The target was a JAB domain-containing protein from Alphaproteobacteria, possibly one domain of a longer chain, and the binder was a 124-residue nanobody.

Target sequence: MQPLIDLYLEGHTVERCGFIFRDGSIVEIDNVHSEPERGFRMDPKQILEHVDNPDLVGTWHTHPGGDPNLSQEDYAGFLSWPHLEHHIVGELRGTPTVESFVIDNGLVLKK

Starting nanobody sequence: QVQLQESGGGLVQAGGSLRLSCAASGRTLYVFIMGWFRQAPGKEREFVAAINTRSGYTYDADSVKGRFAISRDNAKNTVYLQMNSLKPEDTAVYYCAAGEGFPFGSTSDKDNYWGQGTQVTVSS

A model of the two together, with the target as the first chain:
């Protein structure tokens, strides 16, 4: 997940988000949330460009200056796309860290 | 830009079944998630079930698992909630919701398009 760490280290104050593919490549999707420092909402036009790609395997988003743990909003969002792996980039004890999550029978599990 | 119309609510005895329908119209190209929430008197709106319109994956709240099933008509922007083994505690107004992206919003009115609701009453 080094590409996500590298992206996080660019030092933004807003949440960033996107997709990850089977080959490990990432695509950034515009965050169109009305309060992008506090949450994210992927641009639906850009979702449509990727959502049917059979190599799409996951999502990612950042918690600028925060830990990579699930918020209530993240939990709800991950349940809406239970077939994907979900990745949060944040800081644990000041170290950029990626946490990964899967959905199993309505439960969000750390991978 | 998206309008949702629920139907199929009513009065039913405990142990009975109902099927709710929700038809979506308007700008539906970007509707990736459709689902159902419910609100009983004096309680907060709660999630019931949803379906991803692209993958067909479904998920349910624990309180209805095994009793309710969400499905979608592939030829139309219509989802159904089949409600079996109904209990008095399932009594609520059921709202259809549609989401255009990730994440599919929680109970916030700003995150989703909402129908006007259909009453389900389960008598003991």
């Amino acid at each position: 997940m080094q590409p996500l760490i590298d992206l996080y280290l660019e030092g933004h104050t807003v949440e960033r988000c996107g997709f990850i593919f089977r080959d490990g490549s990432i695509v950034e999707i515009d965050n169109v949330h009305s309060e992008p420092e506090r949450g994210f909402r992927m641009d639906p036009k850009q979702i449509l460009e990727h959502v049917d790609n059979p190599d799409l395997v996951g999502t990612w988003h950042t918690h600028p200056g925060g830990d990579p743990n699930l918020s209530q909003e993240d939990y709800a969002g991950f349940l809406s796309w239970p077939h994907l792996e979900h990745h949060i980039v944040g800081e644990l004890r000041g170290t950029p860290t990626v946490e990964s999550f899967v959905i199993d029978n309505g439960l969000v599990l750390k991978k | 830009q998206v309008q949702l119309q629920e139907s199929g609510g009513g009065l039913v005895q405990a142990g009975g079944s109902l099927r709710l329908s929700c038809a979506a119209s308007g700008r539906t190209l970007y509707v990736f998630i459709m689902g159902w929430f419910r609100q009983a008197p004096g309680k907060e709106r709660e999630f019931v079930a949803a379906i991803n319109t692209r993958s067909g994956y479904t998920y349910d709240a624990d309180s209805v698992k095994g009793r309710f099933a969400i499905s979608r008509d592939n030829a139309k922007n219509t989802v159904y909630l089949q409600m079996n083994s109904l209990k008095p505690e399932d009594t609520a107004v059921y709202y259809c919701a549609a989401g255009e992206g990730f994440p599919f919003g929680s109970t916030s009115d700003k995150d989703n398009y909402w129908g006007q609701g259909t009453q389900v009453t389960v008598s003991s």

The site on the target spanned two helical stretches, P44 to L48 and E73 to S80, together with strand residues T59 and H86 and loop residues including F40 to M42, V51, D52 and W81 to H83. Numbering runs sequentially along each chain and follows no antibody scheme. All structures and binding effects were computed, so experiments might show something different.

With I33->Q in CDR1, the nanobody was predicted to grip the target about as well as the starting design, which served as the first baseline. Isoleucine had rested against target S80 and W81, whereas glutamine left W81 and hydrogen-bonded to S80. Nearby contacts also shifted, and the gains and losses may have cancelled. The replacement was not kept.

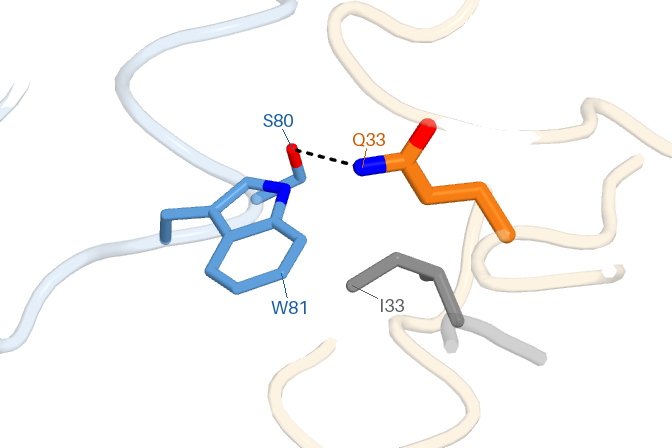
I33->Q beside target S80 and W81, with the old side chain in gray, the new one in orange and target residues in blue. Each close-up shows one of several predicted models, with close polar atoms joined by dashes; the text counts only contacts that most of the models share.

When Y59->S + G101->K + S106->G was introduced, predicted affinity fell sharply, and the variant could not be placed reliably. In the baseline, Y59 of CDR2 lay against target L79. In CDR3, G101 grazed target I47 and W81, and S106 made no lasting contact. Losing the ring or crowding a lysine into a hydrophobic spot could each have been costly, but the effects could not be separated.

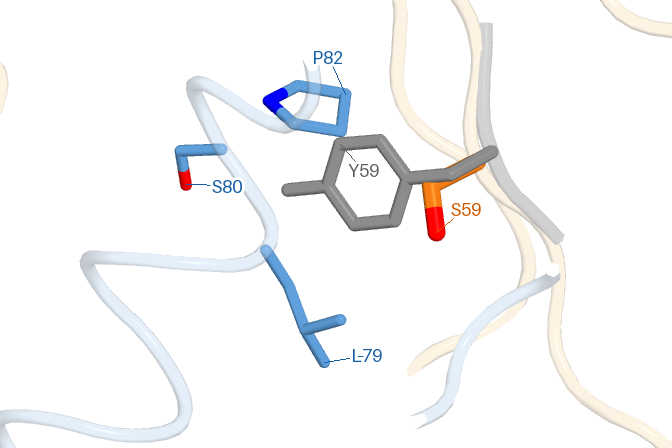
Y59->S near target L79, S80 and P82, with the variant laid onto the earlier design's pose.

Under Y59->W + P103->T, computed affinity hardly moved. The larger tryptophan ring covered target S80 as well as L79. In CDR3, proline had lain against target F40 and G77, but threonine only brushed F40, and neighbouring F102 lost its backbone hydrogen bond to target M42. One change may have offset the other, and neither was kept.

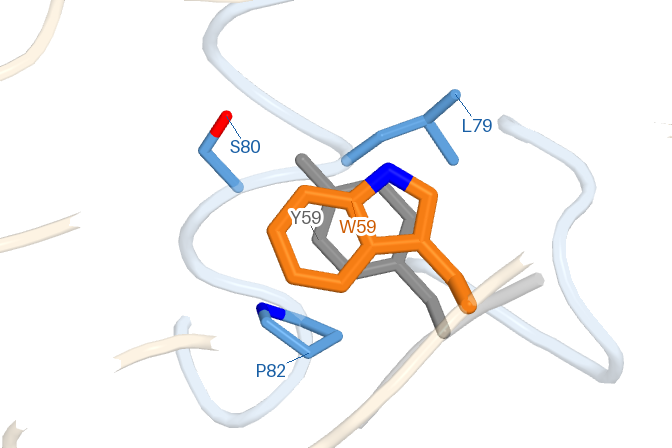
Y59->W beside target L79, S80 and P82.

The variant Y30->R + F32->L + Y59->M was predicted to be strongly affinity-reducing, and it gave no dependable pose. In CDR1, Y30 had covered target P44, K45 and L48, while F32 had sat among target P44, I47, L48 and W81. Three aromatic contacts were replaced at once, and the arginine may also have been repelled by K45, so no single cause could be assigned.

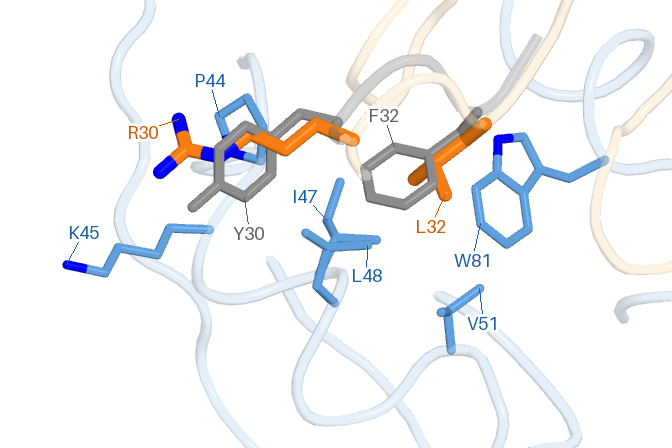
F32->L and Y30->R near target P44, K45, I47, L48, V51 and W81.

The replacement D111->Q in CDR3 left the modelled hold neither tighter nor looser. Aspartate had formed a salt bridge with target R41, whereas glutamine made no consistent contact. The bridge therefore appeared to contribute little, as is common for charge pairs exposed to water. The baseline was unchanged.

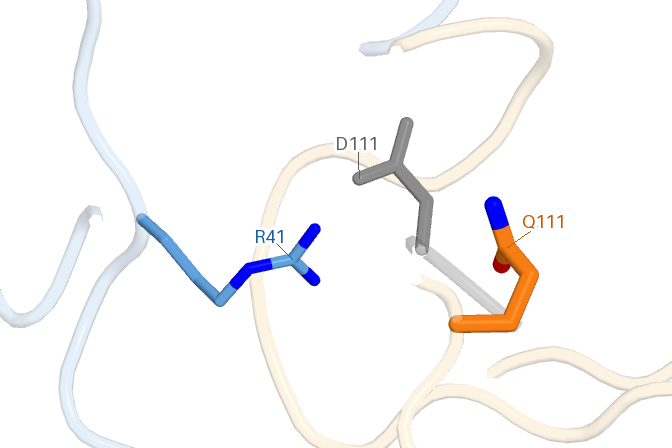
D111->Q beside target R41.

With F32->A, the nanobody was predicted to grip the target far less well, and no reliable pose emerged. Alanine's methyl group could not span the surface that phenylalanine had covered between target P44, I47, L48 and W81. As the only change, it pointed to F32 as a hydrophobic anchor.

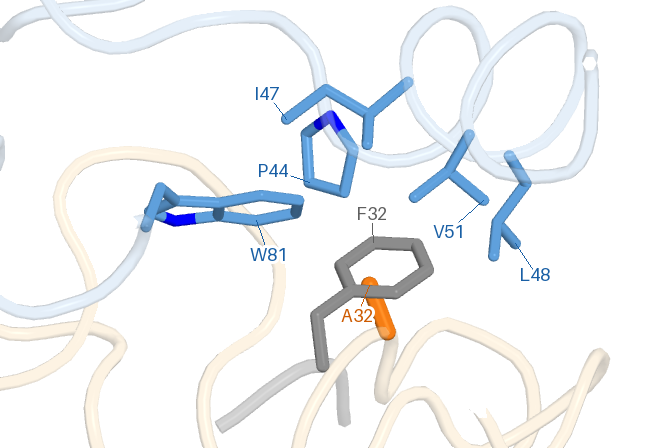
F32->A near target P44, I47, L48, V51 and W81.

When P103->T + S106->T was introduced, predicted affinity held, and the baseline stayed in place. Threonine at 103 gave up proline's contacts with target F40 and G77 and only skimmed target R41, while position 106 still had no regular partner. Binder F102 again lost its backbone bond to target M42, suggesting that this bond was dispensable.

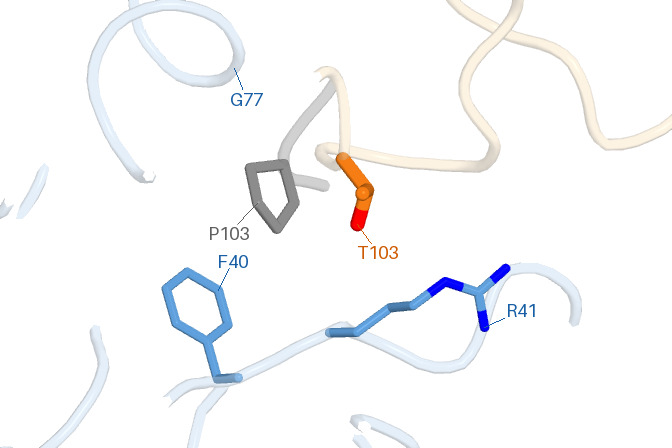
P103->T beside target F40, R41 and G77.

Under I33->Q + Y59->W + D111->Q, computed affinity moved upward, and this variant became the baseline. Q33 touched target S80 but no longer W81, W59 extended across target L79 and S80, and Q111 lay against target R41 without a salt bridge. Binder Y57 lost contact with target H83. Each replacement had already appeared in a neutral variant, so the gain could be credited only to the combination.

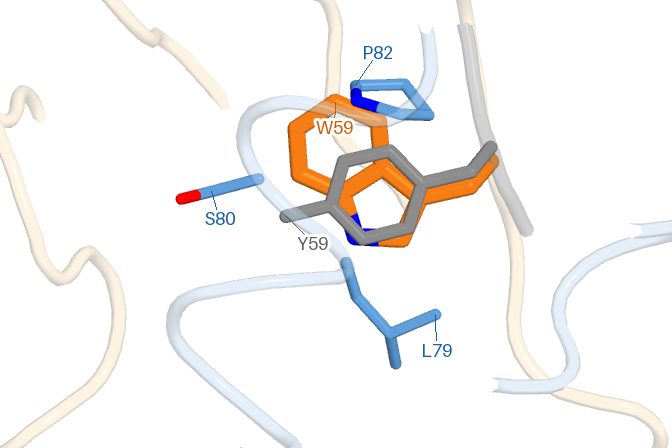
Y59->W against target L79, S80 and P82.

The variant W59->N was classed as affinity-reducing in the predictions. Asparagine still touched target L79 and added a hydrogen bond to its backbone, but it lost tryptophan's contact with target S80. Broad coverage by a ring seemed to be worth more here than one polar bond, and W59 stayed.

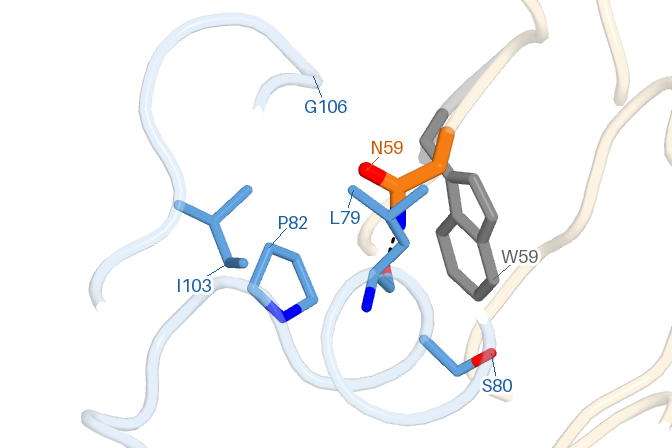
W59->N near target L79, S80 and P82.

The change Q33->W + R54->M + F102->Y made the modelled hold much looser, with no trustworthy pose. It put a bulky ring next to target S80, removed the salt bridge between R54 of CDR2 and target D52, and added a hydroxyl to F102. That phenylalanine had been enclosed by target F40, M42, T59, G77, F78 and W81, where a hydroxyl might not fit. Any of the three could have been responsible.

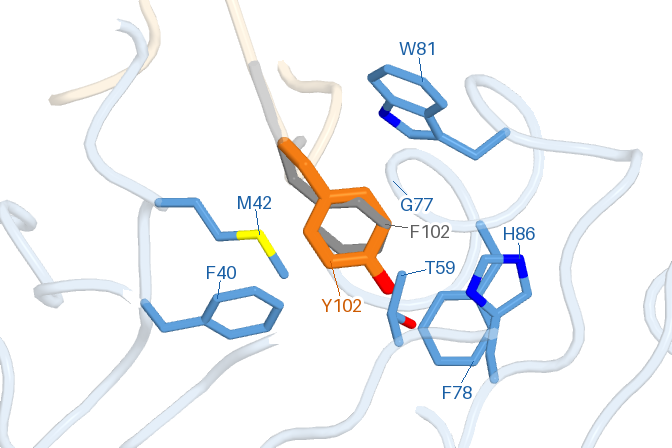
F102->Y among target F40, M42, T59, G77, F78, W81 and H86.

With F102->T, the nanobody was predicted to grip the target less well, and its position became uncertain. A short, polar side chain presumably could not fill the largely hydrophobic pocket that phenylalanine had occupied between target F40, M42, F78 and W81.

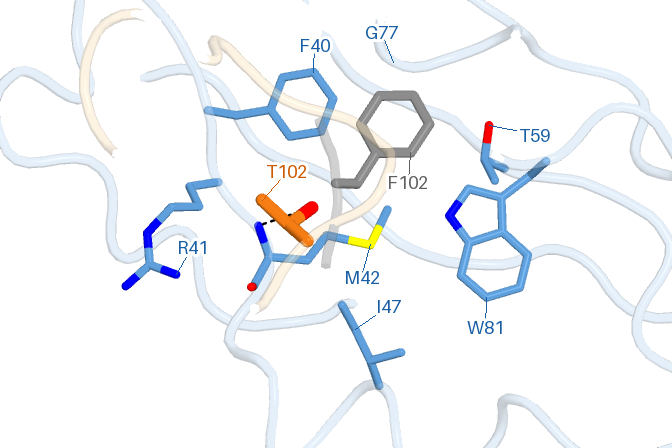
F102->T near target F40, M42, T59, G77 and W81.

When R54->Y + W59->Y + D109->E was introduced, predicted affinity fell. Y54 exchanged the salt bridge to target D52 for contacts with target L48 and V51, while Y59 still covered target L79 and S80. In CDR3, D109 had hydrogen-bonded to target S34. The longer glutamate bonded to target H33 instead and came close to the like charge of target E73. The lost bridge, the smaller ring and the repulsion were all plausible costs.

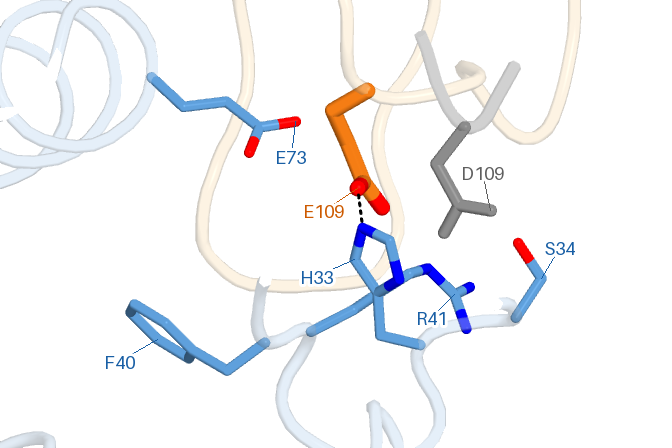
D109->E near target H33, S34 and E73.

Under P103->Q, computed affinity rose, and the variant became the new baseline. Proline had by then made only glancing contact with target F40, E73 and G77. Glutamine hydrogen-bonded to the F40 backbone and settled against E73 and G77, while binder F102 traded its backbone bond with target M42 for one with target W81. A polar side chain able to reach exposed backbone, perhaps helped by a less rigid loop, appeared to suit this edge of the pocket.

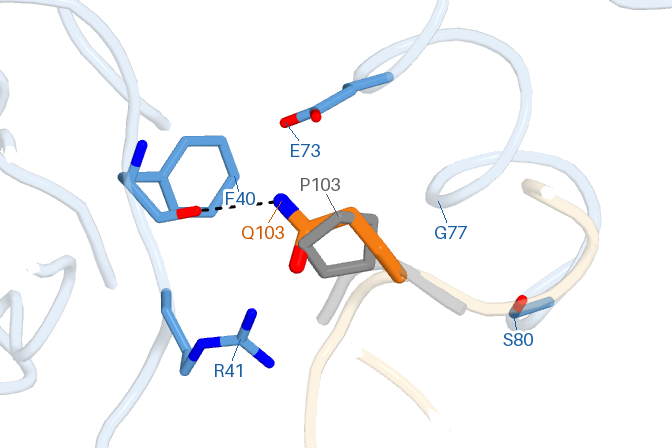
P103->Q beside target F40, E73 and G77.

The variant F32->H + S106->M was predicted to be strongly affinity-reducing, and its pose could not be established. Histidine kept a ring at 32, but a smaller and more polar one, facing target P44, I47, L48 and W81. Because S106 had no steady partner and alanine at 32 had been damaging alone, histidine was the likelier cause, although it was not tested separately.

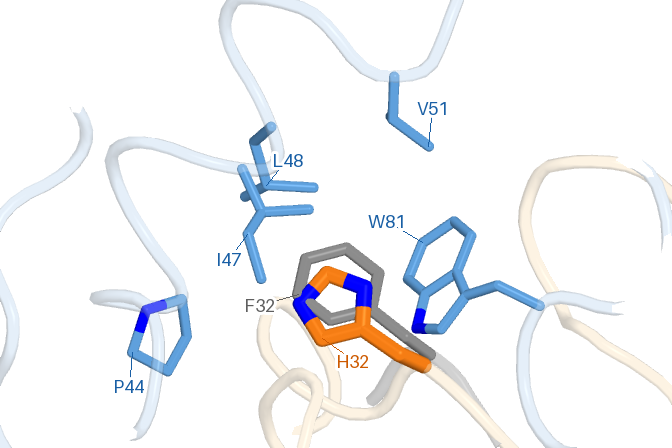
F32->H near target P44, I47, L48, V51 and W81.

The change W59->Y + Q111->D, which restored two starting residues, loosened the modelled hold. Tyrosine kept the contacts with target L79 and S80 and even hydrogen-bonded to S80. Aspartate lay against target R41 as glutamine had, without recovering the salt bridge. The contacts did not explain the loss, and W59 and Q111 were retained.

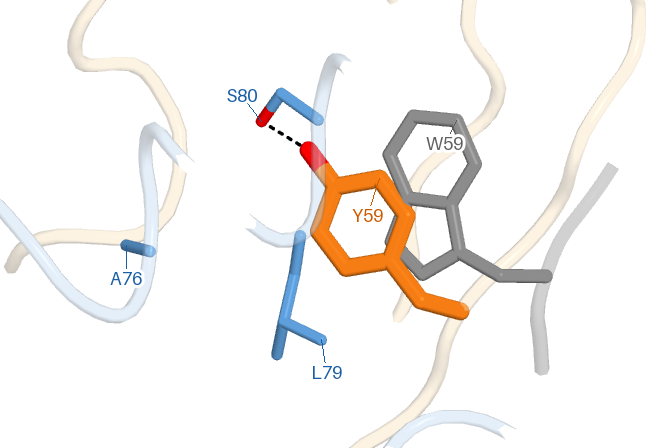
W59->Y beside target A76, L79 and S80.

With F102->V, the nanobody was predicted to grip the target far less well. Valine still touched target F40, M42 and W81 but no longer reached target T59, G77, F78 or H86. The backbone bond to W81 disappeared, as did the bond from binder Q103 to target F40. Together with the threonine result, this suggested that the pocket needed the size of a ring as well as nonpolar character.

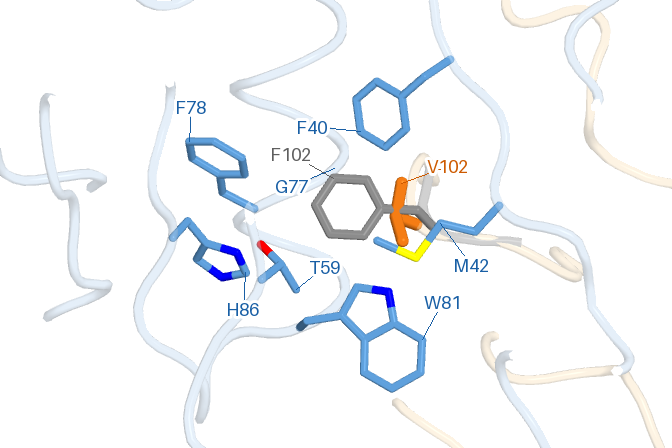
F102->V among target F40, M42, T59, G77, F78, W81 and H86.

When S55->F + Q103->T was introduced, predicted affinity rose, and both replacements entered the baseline. S55 in CDR2 had made no stable contact, whereas phenylalanine lay against target V51, W81 and H83. T103 gave up the bond to target F40 and hydrogen-bonded to the backbone of target E73 and G77. The newly covered hydrophobic surface was an attractive explanation, since threonine at 103 had appeared in two neutral variants. It had lacked these bonds then, however, so the credit could not be divided.

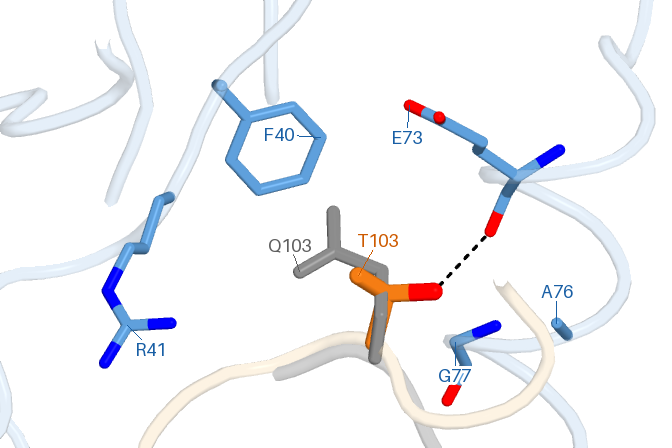
Q103->T beside target F40, E73 and G77.

Under L29->E in CDR1, computed affinity stayed about level. Leucine had rested on target L48, which glutamate only grazed. This contact seemed to be peripheral, and leucine was kept.

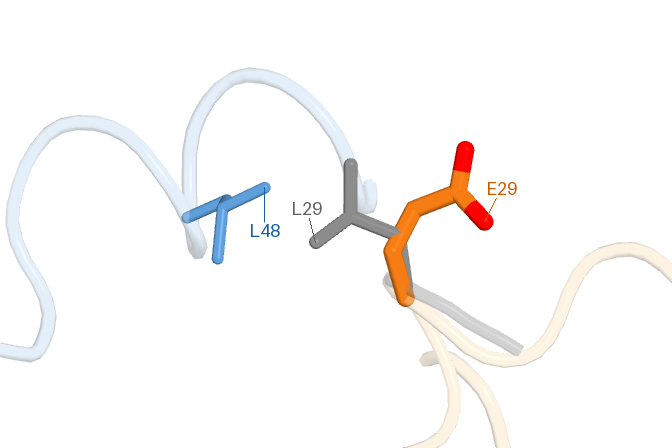
L29->E beside target L48.

The best design overall carried I33->Q + S55->F + Y59->W + P103->T + D111->Q. It was predicted to bind far better than the starting nanobody, with moderate confidence in the modelled interface.

Final nanobody sequence: QVQLQESGGGLVQAGGSLRLSCAASGRTLYVFQMGWFRQAPGKEREFVAAINTRFGYTWDADSVKGRFAISRDNAKNTVYLQMNSLKPEDTAVYYCAAGEGFTFGSTSDKQNYWGQGTQVTVSS

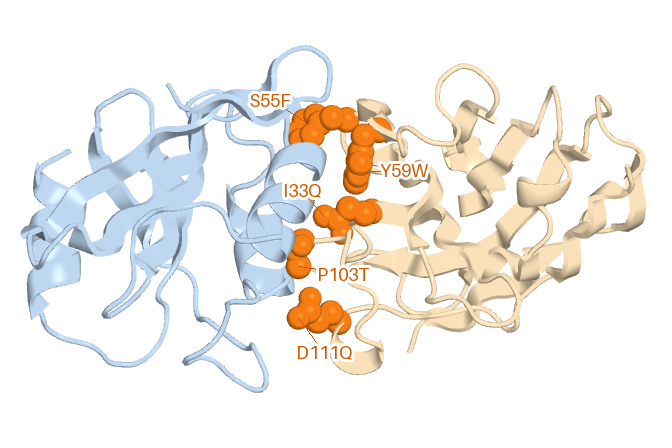
The whole final complex, with the target in pale blue, the binder in pale orange and side chains that differ from the start as orange spheres.

The predictions favored a binder built on two phenylalanines: F102 in the pocket lined by target F40, M42, T59, G77, F78, W81 and H86, and F32 against target P44, I47, L48 and W81. Around these they favored further rings, with tryptophan at 59 over target L79 and S80. The best design also had F55 against target V51, W81 and H83, Y30 along target P44 to L48 and Y57 on target P82 and H83, although none of these was tested alone. At binder position 103, glutamine or threonine was favored when it could hydrogen-bond to target backbone. Q33 bonded to target S80 and R54 paired with target D52 in the best design, but their individual value remained uncertain. Binder positions 29 and 111 each tolerated a change of charge. The predictions argued most clearly against smaller or more polar side chains at 32 and 102, and against giving up the tryptophan at 59 for a hydrogen bond.